The target was a bacterial Fe-Mo cluster-binding protein of the NifX family.

Target sequence: MNLRVACATDDGQDLINRHFGDAEAYLIYDVDDENFEQIKEISNSTEDDHDDETEEHADPEKARSIKELLKEEGVQVLLSRQFGPNIKRVRKHFVPVVAKKFRLVDAVRMLKDNLDLVRHQWEKEEERKHIVLDGKNYHRS

Starting binder sequence: GLSEYYDREQFYGSLLYDLRKEYASEEDPDVQRIMDIQFRLQELLYGDEPPDYDEIRRLFSELYRAMVELIRSILRQQ

Predicted structure:
Amino acid sequence: MNLRVACATDDGQDLINRHFGDAEAYLIYDVDDENFEQIKEISNSTEDDHDDETEEHADPEKARSIKELLKEEGVQVLLSRQFGPNIKRVRKHFVPVVAKKFRLVDAVRMLKDNLDLVRHQWEKEEERKHIVLDGKNYHRS
Amino acid sequence: GLSEYYDREQFYGSLLYDLRKEYASEEDPDVQRIMDIQFRLQELLYGDEPPDYDEIRRLFSELYRAMVELIRSILRQQ
């Protein structure tokens, strides 16, 4: 079973280190046991990046708007370095995966290497917990 | 309260991202140490377990010192 993964990014290269909903863009990947492939990029203009007509609409609704866009794209998994305090609300609709990686493709590869764990959480629905992928080692501790 | 800790955690995350992007690398041991501390803070702040405030404060103190050391190292290389 492949999973569709949204990665929060500002530059298409690194995962952001802010709350997931604050990213400037989301790269969508399809991930299965053998491969991962970027299939789309969604801009988080949140409608209009301070076009004055919608200015006061932007902040309080930003996370809900992105949630709906990602659900429409069939996204099942959110991949970021940070989600913030809304992670418990987010996991009702997605599997949140926290990755200890700066590079987006390294994080997606690490997710692929743990895909069975992610699939299990996706199937739990309302009892879903977030996943923390600690990709390397703590040899320096 | 917890909101103060959430804001602080986000601040350090953004700062590391900026410093790593311009002046350091992901493989830098000082960067990796800071990432480890932030990872543990996220587990404490956003996990399902009740917050251990003593450990959270201890980790923020450690994070501050680690961040200062990274910044000093970067400035010496200028």
């Amino acid at each position: 079973m492949n999973l569709r993964v949204a990665c929060a990014t500002d530059d298409g290269q690194d995962l952001i280190n802010r709350h997931f909903g604050d990213a400037e863009a989301y790269l969508i990947y399809d991930v299965d046991d053998e491969n991962f492939e970027q299939i789309k990029e969604i801009s988080n203009s949140t409608e209009d990046d301070h076009d004055d007509e919608t200015e006061e609409h932007a902040d309080p609704e930003k996370a809900r708007s992105i949630k709906e866009l990602l659900k429409e794209e069939g996204v099942q998994v959110l991949l970021s370095r940070q989600f913030g305090p809304n992670i418990k609300r987010v996991r009702k609709h997605f599997v949140p995966v926290v990755a200890k990686k700066f590079r987006l493709v390294d994080a997606v590869r690490m997710l692929k290497d743990n895909l069975d764990l992610v699939r299990h959480q996706w199937e739990k629905e309302e009892e879903r917990k977030h996943i923390v992928l600690d990709g390397k080692n703590y040899h320096r501790s | 309260g917890l909101s103060e800790y959430y804001d602080r955690e986000q601040f350090y995350g953004s700062l590391l991202y900026d410093l790593r992007k311009e002046y350091a690398s992901e493989e830098d041991p000082d960067v990796q140490r800071i990432m480890d501390i932030q990872f543990r803070l996220q587990e404490l702040l956003y996990g399902d377990e009740p917050p251990d405030y003593d450990e959270i404060r201890r980790l923020f103190s450690e994070l501050y010192r680690a961040m200062v050391e990274l910044i000093r190292s970067i400035l010496r290389q200028q």

All structures and outcomes described here were computed, and no affinity was measured.

## Variant 1: E9I

Following E9I, the complex was predicted to be far more stable. Binder E9 had hydrogen-bonded to target Q82, which the isoleucine only grazed. The benefit may have been indirect: binder Y6 gained a backbone hydrogen bond to target H19 and packing on G84, and binder Q10 packed on target R18, although some contacts elsewhere were lost. This variant became the parent for further edits.

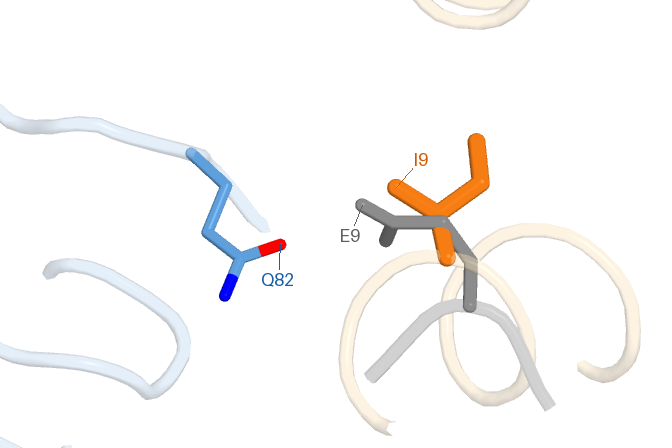
Binder edit E9I beside target Q82, with the old side chain gray, the new one orange and target residues blue. Each close-up shows one of several predicted models, with close polar atoms joined by dashes; the text counts only contacts that most of the models share.

## Variant 2: Q32Y

With Q32Y, the target was expected to be bound less well than by the parent. In helix 2, glutamine had only brushed target K136, whereas tyrosine packed against both K136 and Y138. The added contact did not explain the decline, and Q32 was kept.

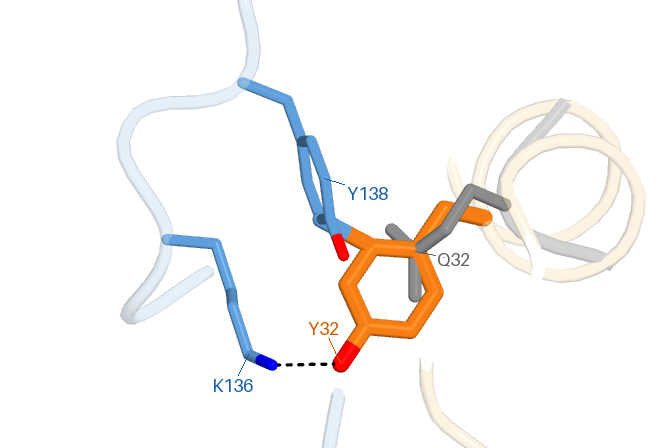
Q32Y with target K136 and Y138.

## Variant 3: G47I

Carrying G47I, the binder was predicted to bind about as well as the parent. This loop position hydrogen-bonded to target K88 through its backbone, an interaction available to either residue. Binder F39 gained packing on target V98, while binder D48 lost its salt bridge to target K129. The edit was not retained.

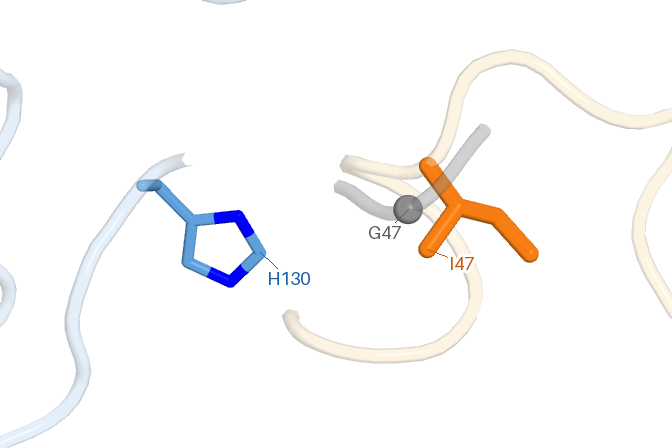
G47I with target H130.

## Variant 4: Q10F

Compared with the parent, the Q10F binder showed a loss of computed affinity. In helix 1, Q10 had packed on target R18, H19 and Q82 and hydrogen-bonded to H19, including its backbone. Phenylalanine extended the packing to target F83 and G84 but could not replace those bonds, and binder Y6 also lost its bond to H19. Polar pairing seemed to matter more here than surface covered, and Q10 stayed.

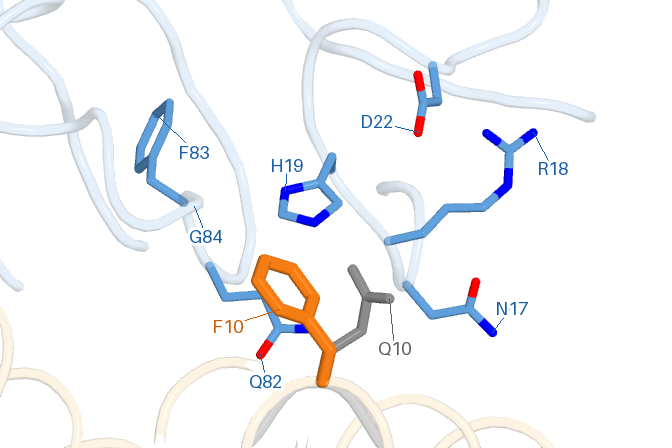
Q10F with target residues including R18, H19, Q82, F83 and G84.

## Variant 5: R20Y

The affinity of the R20Y variant was estimated to be higher than the parent's. Both arginine and tyrosine packed from helix 1 against target F102, so no new partner accounted for the gain. An aromatic ring may have suited this hydrophobic neighbor better than a flexible, charged chain. The edit was carried forward.

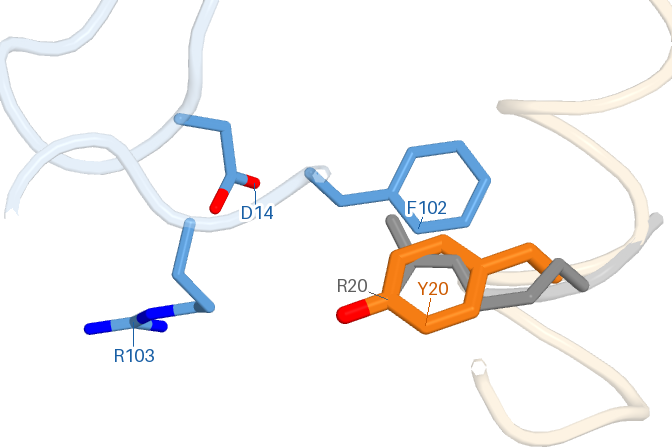
R20Y with target D14, F102 and R103.

## Variant 6: Q42F

Following Q42F, the modelled complex was less stable. The glutamine in helix 2 had hydrogen-bonded to the backbone of target R81. Phenylalanine instead packed on target Q82 and V98, and binder S14 lost its bond to the target N17 backbone. The packing apparently did not repay the lost hydrogen bonds, and the edit was discarded.

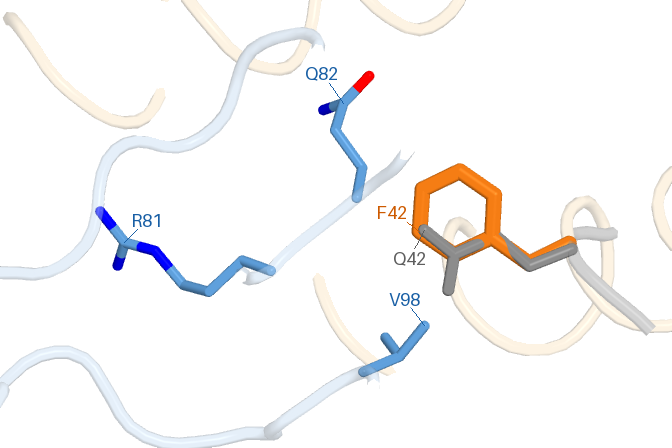
Q42F with target R81, Q82 and V98.

## Variant 7: Y6Q

With Y6Q, the target was predicted to be bound far less well than by the parent. Y6 had rested on target G84 and P85, with a backbone hydrogen bond to H19; glutamine kept only marginal contact with P85. Binder Q10, S14 and Y46 also lost bonds to the target backbone. A flat ring lying against the glycine and proline probably helped seat helix 1, and Y6 was kept.

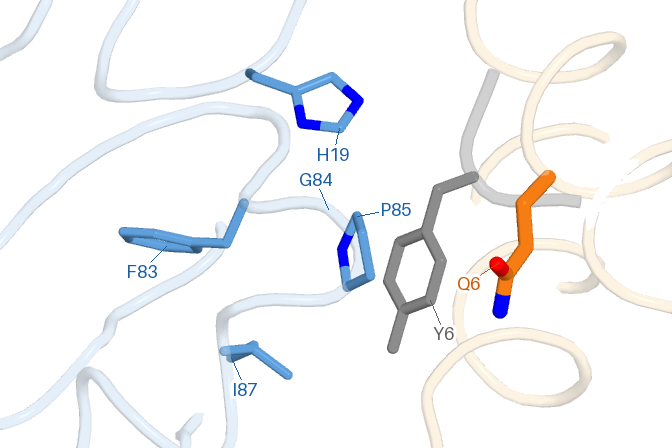
Y6Q with target residues including H19, G84 and P85.

## Variant 8: D36S

Carrying D36S, the binder was expected to be weaker than the parent. The salt bridge from helix 2 to target K100 became a hydrogen bond from a neutral side chain. This suggested that the negative charge was useful opposite the lysine, and the aspartate remained.

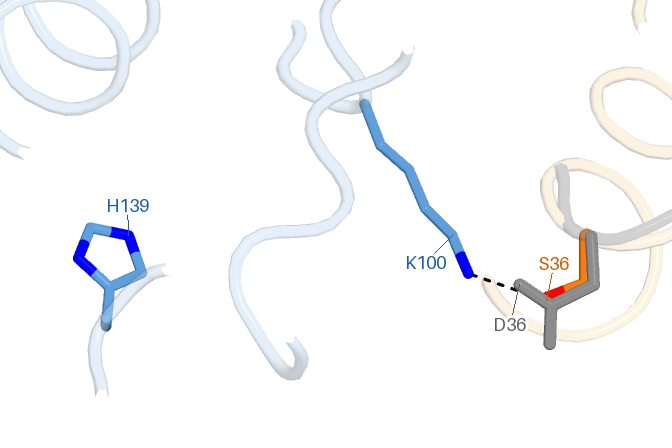
D36S with target K100 and H139.

## Variant 9: F39K

Relative to the parent, the F39K binder showed a large loss of predicted affinity. F39 had packed from helix 2 onto target V98, K100 and V132. The variant could not be placed on the target with confidence, so its contacts were uncertain. A positive charge plausibly fitted poorly between two valines and a lysine. The edit was dropped.

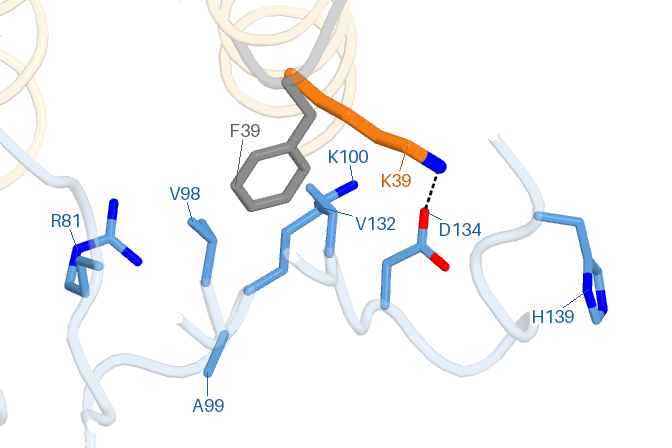
F39K with target residues including V98, K100 and V132.

## Variant 10: G47K

The affinity of the G47K variant was estimated to exceed the parent's. Like glycine and isoleucine, lysine bonded to target K88 only through its backbone. Elsewhere, binder K21 regained a salt bridge to target D11, but the local contacts offered no explanation for the improvement. This variant became the parent.

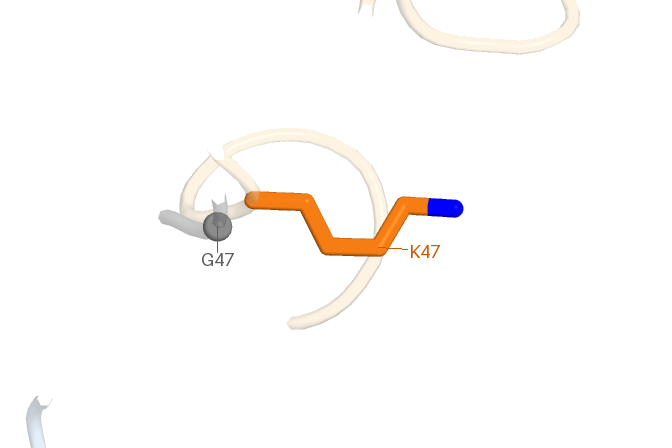
G47K, with no target residue near enough to be drawn.

## Variant 11: G13Q

Following G13Q, the complex was computed to be about equally stable. In helix 1, the glycine's backbone hydrogen bond to target N17 gave way to glutamine packing on target Q82. Binder F39 and E43 gained packing, while the links from binder Y6 to target H19 and binder K21 to target D11 disappeared. These changes may have offset each other, and G13 was kept.

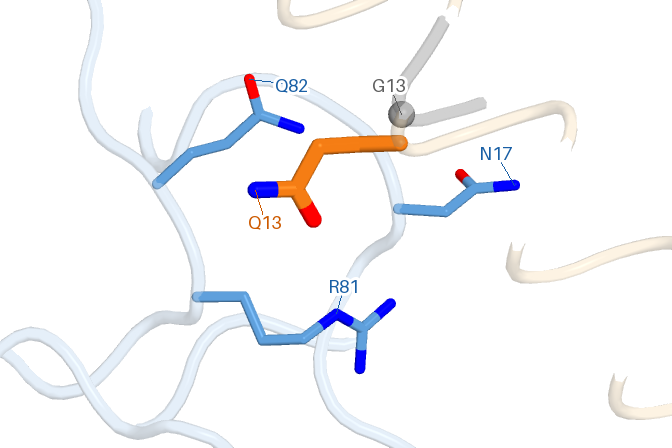
G13Q with target N17, R81 and Q82.

## Variant 12: Q10Y

With Q10Y, the target was expected to be bound far more weakly than by the parent. Tyrosine packed on target N17 and R18 but gave up the glutamine's hydrogen bonds to the target H19 backbone and to Q82. As with phenylalanine, binder Y6 also lost its bond to H19, suggesting that a bulky ring here disturbed neighboring contacts. Q10 again remained.

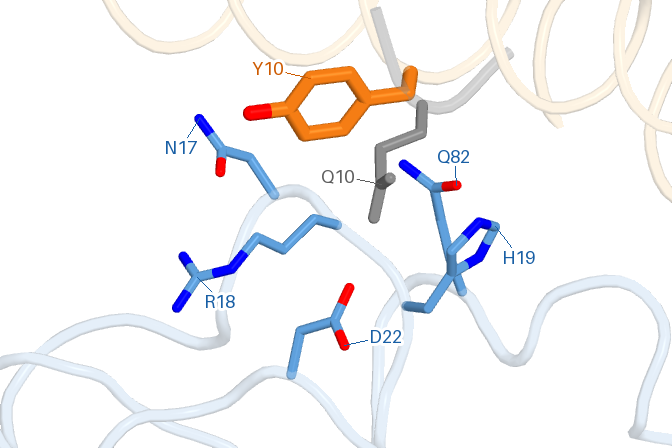
Q10Y with target residues including N17, R18, H19 and Q82.

## Variant 13: Y46Q

Carrying Y46Q, the binder was predicted to be much weaker than the parent. Near the end of helix 2, Y46 had packed on target F83, I87, V98 and H130 and hydrogen-bonded to the F83 backbone. Glutamine still touched I87 and H130, and gained bonds to target H130 and R91, but lost F83 and V98. This largely hydrophobic site appeared to need the ring, and Y46 was retained.

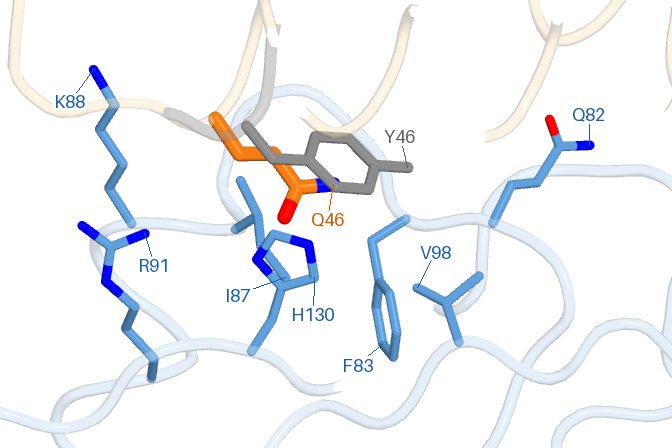
Y46Q with target residues including F83, I87, R91, V98 and H130.

## Variant 14: I9E

Compared with the parent, the binder carrying the reversion I9E lost predicted affinity. Glutamate packed on target Q82, as isoleucine now did, and added a backbone hydrogen bond to it. However, binder Y6 lost the bond to target H19 that had appeared with E9I, consistent with an indirect benefit from isoleucine. I9 was kept.

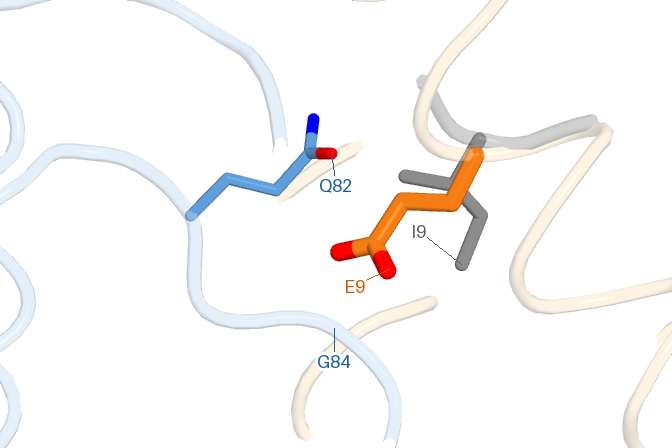
I9E with target Q82 and G84.

## Variant 15: Q32N

The affinity of the Q32N variant was estimated to be far below the parent's. In this parent, Q32 packed on target Y138, whereas the shorter asparagine made no persistent target contact. The salt bridge from binder K21 to target D11 was also lost. Reach may have mattered, although the tyrosine result showed that more contact was not enough. The edit was discarded.

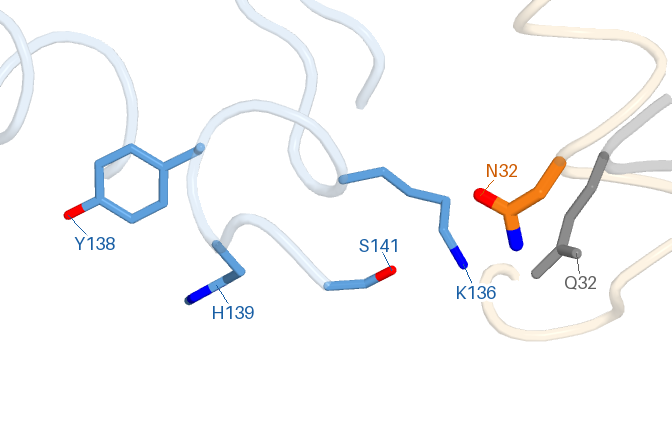
Q32N with target K136, Y138, H139 and S141.

## Variant 16: M35Q

Following M35Q, the modelled complex was more stable. Methionine had packed from helix 2 on target F102, whereas glutamine hydrogen-bonded to target R81. Binder F39 gained packing on R81 and binder E26 bonded to the F102 backbone, while binder Y17 lost packing on target N17. With other binder residues still covering F102, a polar partner for R81 was probably more useful. The edit was retained.

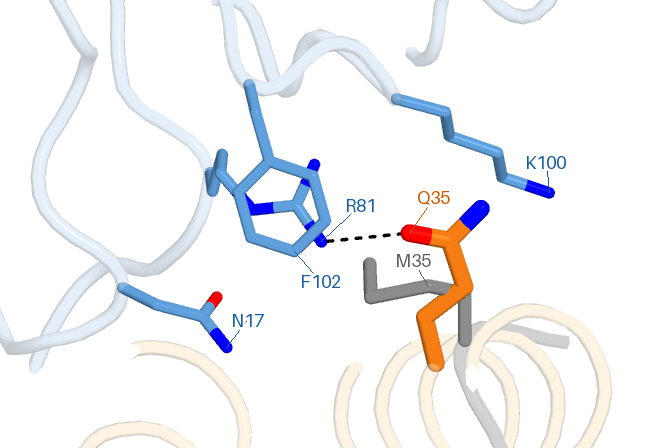
M35Q with target N17, R81, K100 and F102.

## Final design and target preferences

The best design combined E9I, R20Y, M35Q and G47K. Its interface was modelled with confidence, and it was predicted to bind far better than the starting binder.

Final binder sequence: GLSEYYDRIQFYGSLLYDLYKEYASEEDPDVQRIQDIQFRLQELLYKDEPPDYDEIRRLFSELYRAMVELIRSILRQQ

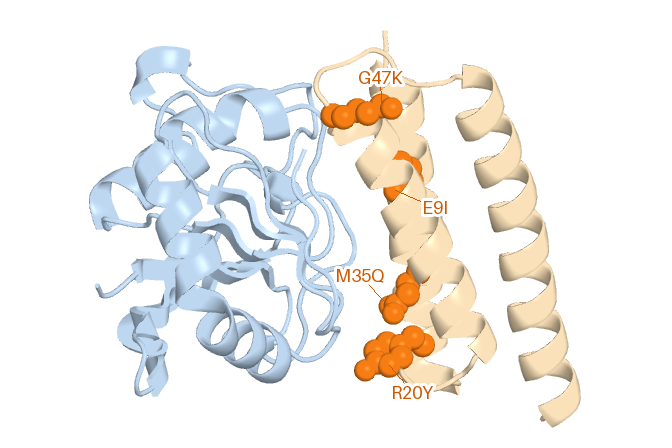
The final complex, with the target pale blue, the binder pale orange and side chains differing from the start as orange spheres.

The predictions favored aromatic binder residues at four sites: Y6 on target G84 and P85, Y20 on F102, F39 on V98 and K100, and Y46 against F83, I87 and H130. Between these, they favored glutamine as a hydrogen-bonding partner, with binder Q10 at target H19 and both Q35 and Q42 at target R81. Aspartate at binder position 36 was preferred to serine near target K100, although their salt bridge was absent from the final model. Binder I9, Q32 and K47 were also favored, for reasons less evident from their own contacts.

The predictions disfavored polar or charged replacements for binder Y6, F39 and Y46, aromatic rings at positions 10, 32 and 42, and a shortened side chain at 32. Extra packing was generally a poor exchange for a hydrogen bond to the target backbone.